# A nanobody interface on a PAS domain S-box protein

## The starting design

The starting design was a nanobody (VHH) that rested all three CDR loops against a PAS domain S-box protein from Enterobacterales. All structures and binding effects described here were predicted by computation, and none was measured experimentally.

Target sequence: MEITLQHFLMTLGDAVVISDVSGNITLWNAAAERLFGFTQAQALGASLDIIIPEKYRQRHWTGYGNTMHNRMTKYHASLLRVPAVKQDGSLISIAFTVALLPGIKKEDSLIVAIIRDDTANFNEHKKG

Starting nanobody: QVQLQESGGGLVQPGGSLRLSCAASGFPVKFFIMNWVRQAPGEGREWVSSISGRDGRTYYADSVKGRFTIARDNVKNTLYLLMDSLKSDDTAVYYCARKIGISSDLDEASYSWGQGTQVTVSS

The predicted pose of the binder on its target:
């Protein structure tokens, strides 16, 4: 059996979002469509702002810029949790890990996020 | 469905002005790098101008700086190119293009393209 990278990414249950040095989306798999509501055609080339609530954008971009400038990320999974916004404007909580794919030049580097819905788990913690 | 539709081209005398429009549907232009690209007869595609989605910064090819202005209207979801002081060298088909890929190659893998509008500057 032969598995292409495209077939693998399109069959995953978790969302995969890849973005470039400026934070523009370069990959958006089928799970990302289900999670966030934007189709691949709507998301490719878009700023990550499309899923970031407005009040968190400055903080996000500061951290994003530091990661890309320093070309430094932990190449291991630290689970991050943040709010996100869907196409219909509704808020969700997401849990995700990030990896830096370094390019030959700094400007060629990519950030890969593997993302799942964390809203149910987040709501359980609010009860606690 | 993602669509880009250019309009506003036509015949103009040297020194004249035109405003090109690109009506976008299926996506909000404010989140994308939007571009104008032109192609003269028998030539390759030439990048003309870009506007950044996040901060609205504008960029221009040296050949058009000071004469052309890119703008967008996020309410009408429309991209514009205001062209002043037109020269015969500006004669081309002008395309609206949404950047979708990493590469700056002016192709279908890196950009979504409109149909184009003809601009002719007669001598």
């Amino acid at each position: 059996m032969e598995i292409t990278l495209q077939h693998f990414l399109m069959t995953l249950g978790d969302a995969v979002v890849i973005s470039d040095v400026s934070g523009n989306i370069t990959l958006w798999n089928a799970a990302a469509e289900r999670l966030f509501g934007f189709t691949q055609a709507q998301a490719l080339g878009a700023s990550l702002d499309i899923i970031i609530p407005e009040k968190y954008r400055q903080r996000h971009w500061t951290g994003y810029g530091n990661t890309m400038h320093n070309r430094m990320t932990k190449y291991h999974a630290s689970l991050l949790r943040v709010p996100a916004v869907k196409q219909d404007g509704s808020l969700i909580s997401i849990a995700f890990t990030v990896a830096l794919l370094p390019g030959i030049k700094k400007e060629d580097s990519l950030i890969v996020a593997i993302i799942r819905d964390d809203t149910a788990n987040f709501n359980e913690h609010k009860k606690g | 469905q993602v669509q880009l539709q250019e309009s506003g081209g036509g015949l103009v005398q040297p020194g004249g002005s035109l405003r090109l429009s690109c009506a976008a549907s299926g996506f909000p232009v404010k989140f994308f790098i939007m571009n104008w690209v032109r192609q003269a007869p028998g030539e390759g595609r030439e990048w003309v101008s870009s506007i950044s989605g996040r901060d609205g910064r504008t960029y221009y090819a040296d050949s058009v700086k000071g004469r052309f202005t890119i703008a967008r209207d996020n309410v009408k979801n429309t991209l514009y190119l205001l062209m002043d002081s037109l020269k015969s060298d500006d004669t081309a088909v002008y395309y609206c293009a949404r950047k979708i890929g990493i590469s700056s190659d002016l192709d279908e893998a890196s950009y979504s393209w409109g149909q184009g509008t003809q601009v002719t500057v007669s001598s």

Residues were numbered sequentially along each chain, without an antibody scheme. In CDR1, F31 formed a backbone-to-backbone hydrogen bond with target S47 and lay against target D49 and I50, while F32 covered target G45 and A46. R54 of CDR2 leaned on target W61. In CDR3, R98 hydrogen-bonded to the backbone of target A41, I100 met target L44, and I102 sat against target T26 and L110. The framework residue V2 also touched target A41.

Each variant carried substitutions in the nanobody and was compared with the template, the best design up to that point.

## CDR1 and the periphery

The substitution F31→Y seemed not to matter for predicted binding, and the template was unchanged. Tyrosine kept the backbone bond to target S47 and the contacts with D49 and I50, suggesting that the shared ring did the packing and the hydroxyl added little.

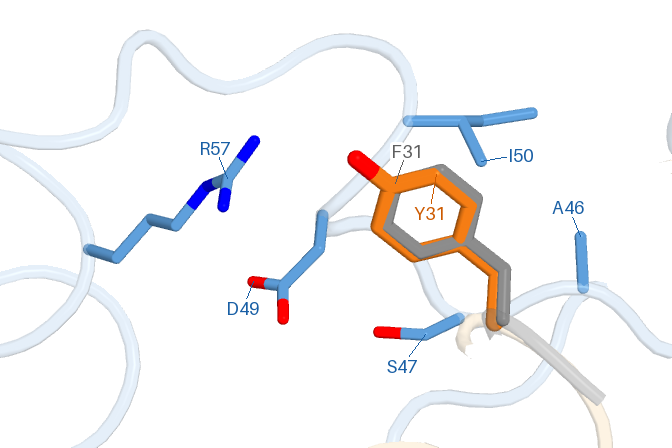
F31→Y beside target S47, D49 and I50, with the old side chain gray, the new one orange and target residues blue. In every panel, a dashed line is a polar contact in that particular model; a bond that most other predictions lack is treated as absent in the text.

By the model's reckoning, the variant combining F31→Y, I102→L, S104→N and S110→N was a stronger binder, and it became the template. Y31 preserved the contacts of phenylalanine, and L102 lay against target T26 and L110 as isoleucine had. Nanobody positions 104 and 110 made no lasting contact before or after. The contacts therefore did not explain the gain, and no single substitution could be credited.

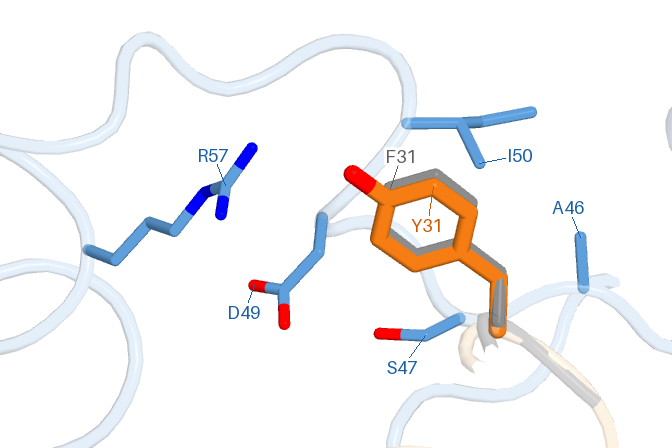
F31→Y in the combined variant, near target S47, D49 and I50.

Relative to this template, R57→S probably bound about the same, according to the prediction, and was not kept. Neither side chain at this CDR2 position engaged the target steadily, which may be why removing the charge mattered so little.

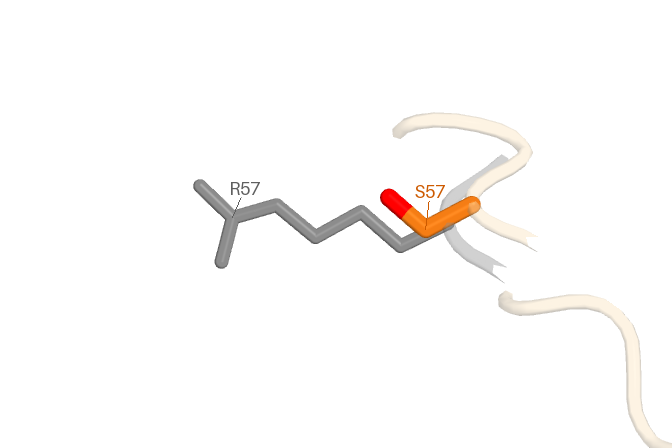
R57→S in the nanobody, with no target residue near enough to be drawn.

With Y31→W, computed binding became far worse, and tyrosine stayed. Y31 had bonded to the backbone of target S47 and rested on D49 and I50, whereas the variant could not be placed reliably on the target. Since phenylalanine and tyrosine both fitted, the larger indole may have prevented the close approach that backbone pairing requires.

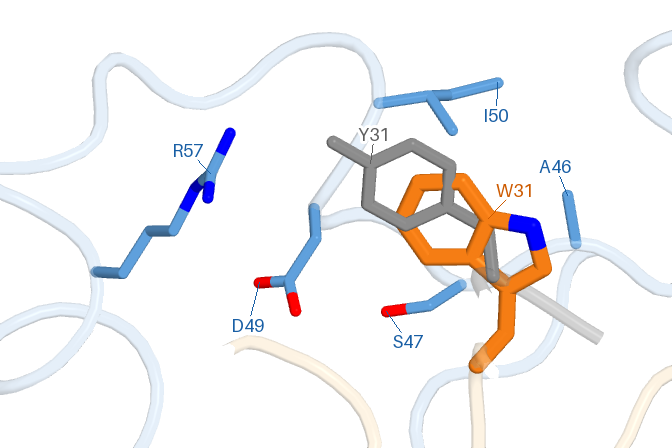
Y31→W with target S47, D49 and I50.

## CDR3 and the surface it shares with CDR1

L102→F appeared to hurt predicted binding severely and was discarded. Leucine had lain against target T26 and L110, but phenylalanine left the complex without a dependable arrangement. This patch accepted both leucine and isoleucine, so a broad, rigid ring was plausibly too bulky for it.

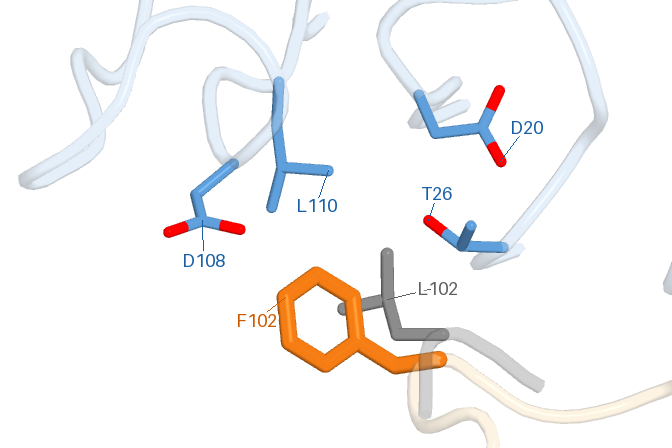
L102→F laid onto the template's pose, near target D20, T26 and L110.

The model judged the R98→F variant a much weaker binder than the template, which stood. In that template, arginine hydrogen-bonded to the backbone of target A41 and L44. A phenyl ring cannot donate such bonds, which may explain why no convincing binding mode emerged.

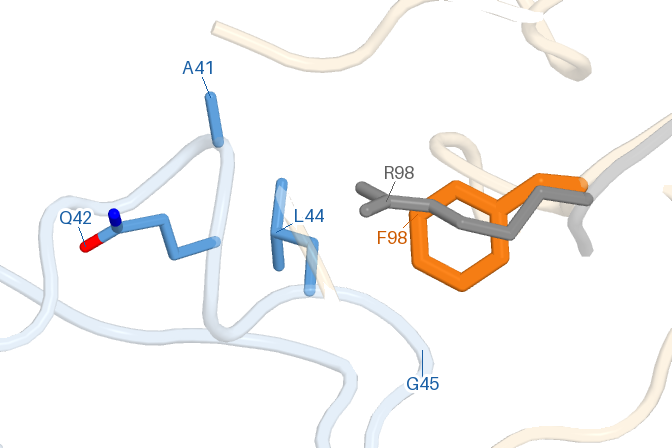
R98→F superimposed on the template's pose, with target A41, Q42 and L44.

Compared with the template, F32→Y was expected to bind about equally well and was not adopted. Phenylalanine had covered target G45 and A46. Tyrosine instead lay against Q42 and A46 and hydrogen-bonded to the Q42 backbone, and the nanobody shifted. Its I33 gained contact with target N24 and G45, including a backbone bond to G45, while I100 left target L44 and L102 left target T26. The gains and losses apparently cancelled.

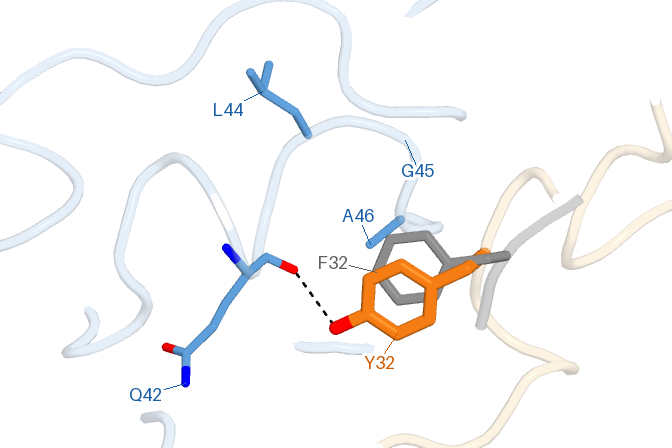
F32→Y with target Q42, G45 and A46.

## CDR2 and the interface arginines

When it came to S52→D, predicted binding improved, and the substitution was carried forward. Neither serine nor aspartate held a stable contact with the target, so the contacts offered no explanation. An effect on the shape or charge of CDR2 was possible but remained conjecture.

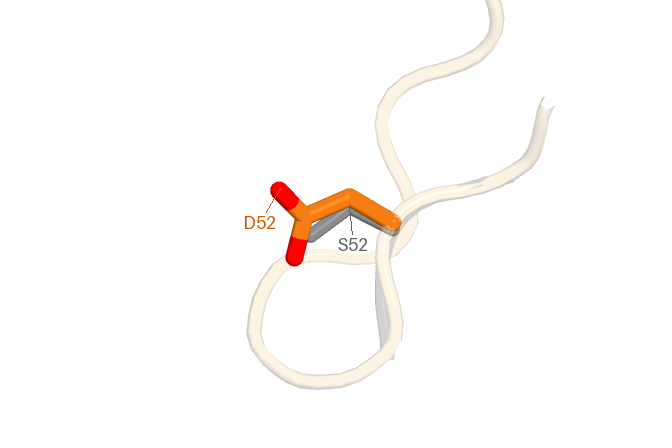
S52→D, with no target residue close enough to be shown.

R54→Y seemed to damage modelled binding greatly and was dropped. Arginine had rested on target W61, and with tyrosine the nanobody's position became uncertain. A guanidinium group can form a cation–π interaction with tryptophan, and a neutral ring may have been unable to replace that attraction.

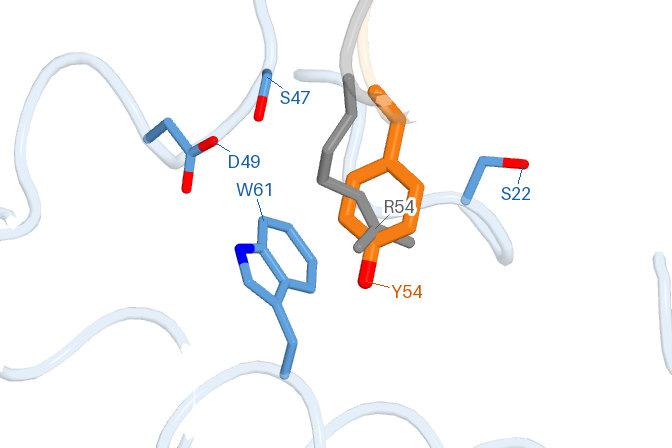
R54→Y laid onto the template's pose, near target D49 and W61.

In the model's estimate, the R98→K variant was a far weaker binder, and arginine was retained. The hydrogen bond to the backbone of target A41 gave way to a glancing contact. Nanobody I33 gained contact with target N24, but V2 lost target A41 and L102 lost target L110. Positive charge alone thus appeared insufficient. Together with R98→F, this pointed to a need for arginine's reach and hydrogen-bonding geometry.

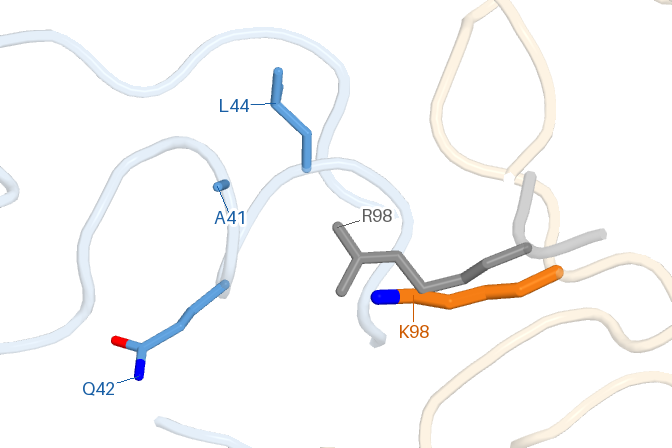
R98→K with target A41, Q42 and L44.

Relative to the template, the variant carrying F32→S, R54→F, K99→E and I100→M was predicted to bind far worse, and it was set aside. F32 had covered target G45 and A46, R54 had met W61, I100 had met L44, and K99 had only grazed L44 and G45. No reliable complex was obtained afterwards. Losing R54 was a plausible contributor, although the substitutions could not be separated.

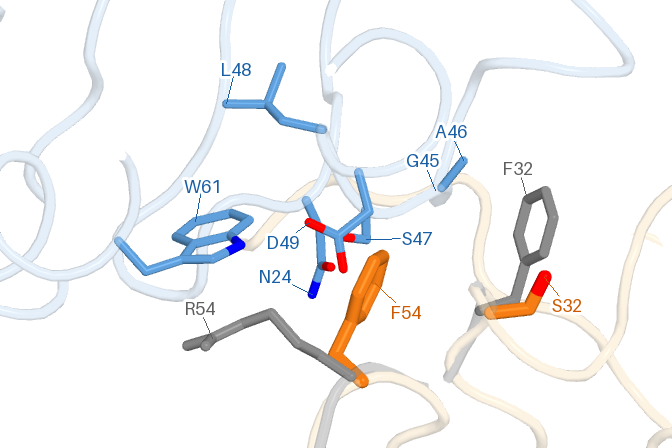
F32→S and R54→F overlaid on the template's pose, with target G45, A46 and W61.

For F32→N, R98→E, K99→T and L102→W together, computed binding fell steeply, and none was kept. The variant had no well-defined placement. It removed the ring over target G45 and A46, altered the lysine beside L44, put an acid in place of the donor to A41, and added bulk at T26 and L110. Positions 98 and 102 had each been sensitive alone, so either might have contributed.

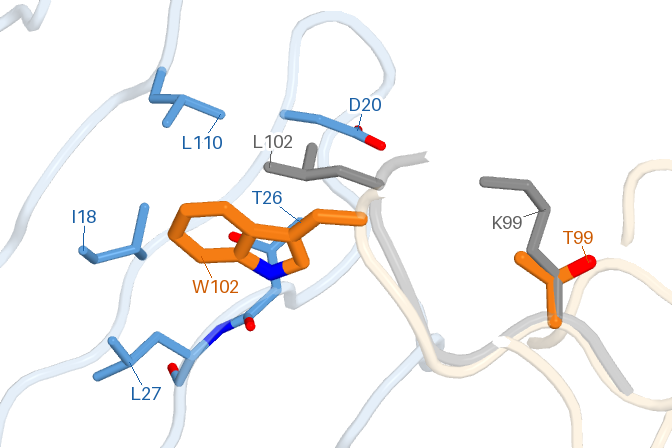
L102→W and K99→T laid onto the template's pose, near target D20, T26 and L110.

R54→M appeared to cost a great deal of predicted binding, leaving the template as it was. Where arginine had leaned on target W61, methionine yielded no trustworthy pose. Methionine is long and flexible but uncharged, so this result, like that for tyrosine, suggested that the site depended on the guanidinium group.

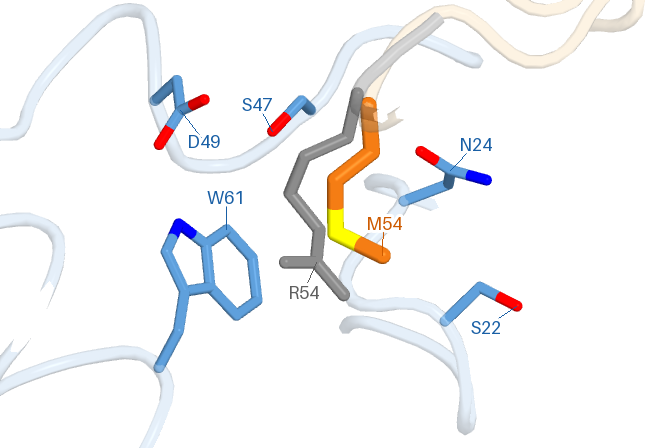
R54→M with target S47, D49 and W61.

## Around target N24 and the G45 loop

By the model's account, the G53→N variant was a stronger binder, and it became the template. Glycine had made no persistent contact, whereas asparagine hydrogen-bonded to target N24, and nanobody V2 additionally reached target Q42. A short amide can both donate and accept hydrogen bonds, and it probably helped by giving N24 a polar partner.

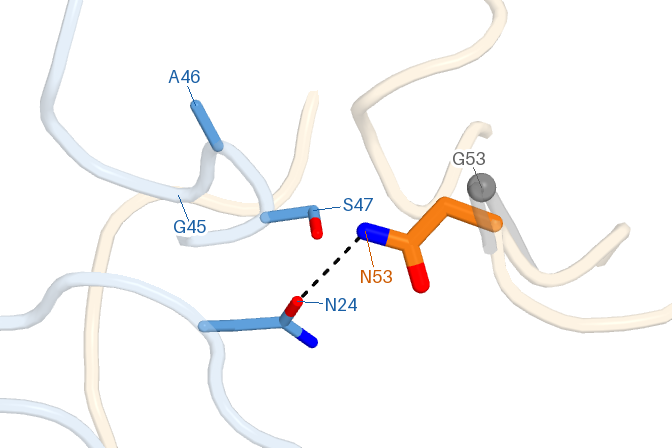
G53→N with target N24, G45, A46 and S47.

Against that template, the combination of F32→N, R98→I, I100→E and L102→A was expected to bind much worse and was rejected. It could not be positioned with confidence. The side-chain donor to target A41 was gone, and the hydrophobic partners of target G45, A46, L44, T26 and L110 had become polar, charged or small. Any of these changes could have mattered.

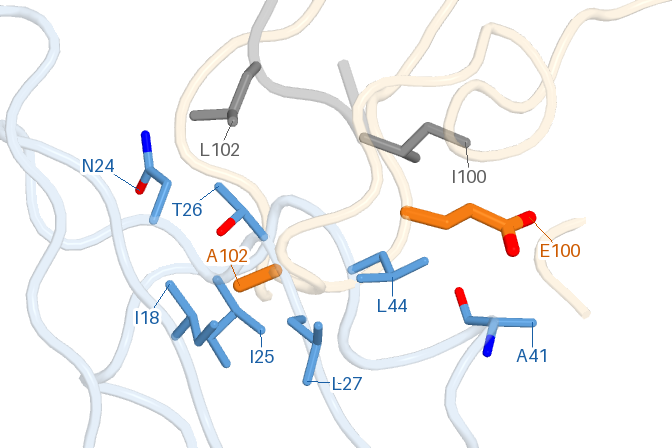
L102→A and I100→E superimposed on the template's pose, with target T26, A41 and L44.

With G26→N, Y31→L, F32→K and K99→F, modelled binding became far worse, and the template was retained. Nanobody G26 had only brushed target Q42, as K99 had L44 and G45, while Y31 had lain along target S47, D49 and I50 and F32 over G45 and A46. The variant found no clear orientation. Removing both CDR1 rings was a possible cause, though it was not isolated.

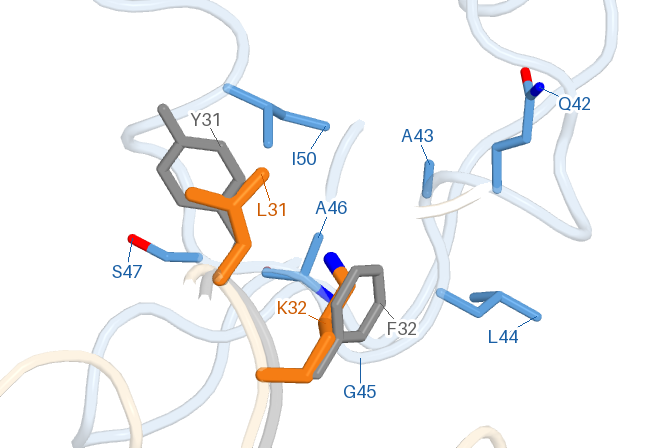
Y31→L and F32→K laid onto the template's pose, near target G45, A46, S47 and I50.

## The interface as a whole

The best design carried F31→Y, S52→D, G53→N, I102→L, S104→N and S110→N. It was predicted to bind far better than the starting nanobody, through a confidently modelled interface.

Final nanobody: QVQLQESGGGLVQPGGSLRLSCAASGFPVKYFIMNWVRQAPGEGREWVSSIDNRDGRTYYADSVKGRFTIARDNVKNTLYLLMDSLKSDDTAVYYCARKIGLSNDLDEANYSWGQGTQVTVSS

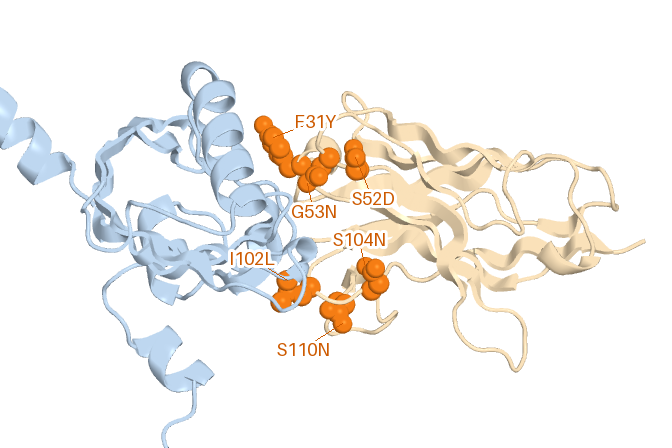
The final complex, with the target pale blue, the nanobody pale orange and the side chains that differ from the start as orange spheres.

The predictions favored a binder with arginine at 54, against target W61, and at 98, bonded to the backbone of target A41. They accepted phenylalanine or tyrosine at 31 and 32, along the target stretch from G45 to I50, and favored a branched aliphatic residue at 102, against target T26 and L110. Isoleucine at 100 covered target L44 but was never varied alone. Predicted binding also benefited from asparagine at 53, facing target N24, and from aspartate at 52, for reasons the contacts did not reveal.

The substitutions to avoid, on these predictions, were tryptophan at 31, aromatic bulk at 102, and replacement of either interface arginine, even by lysine at 98.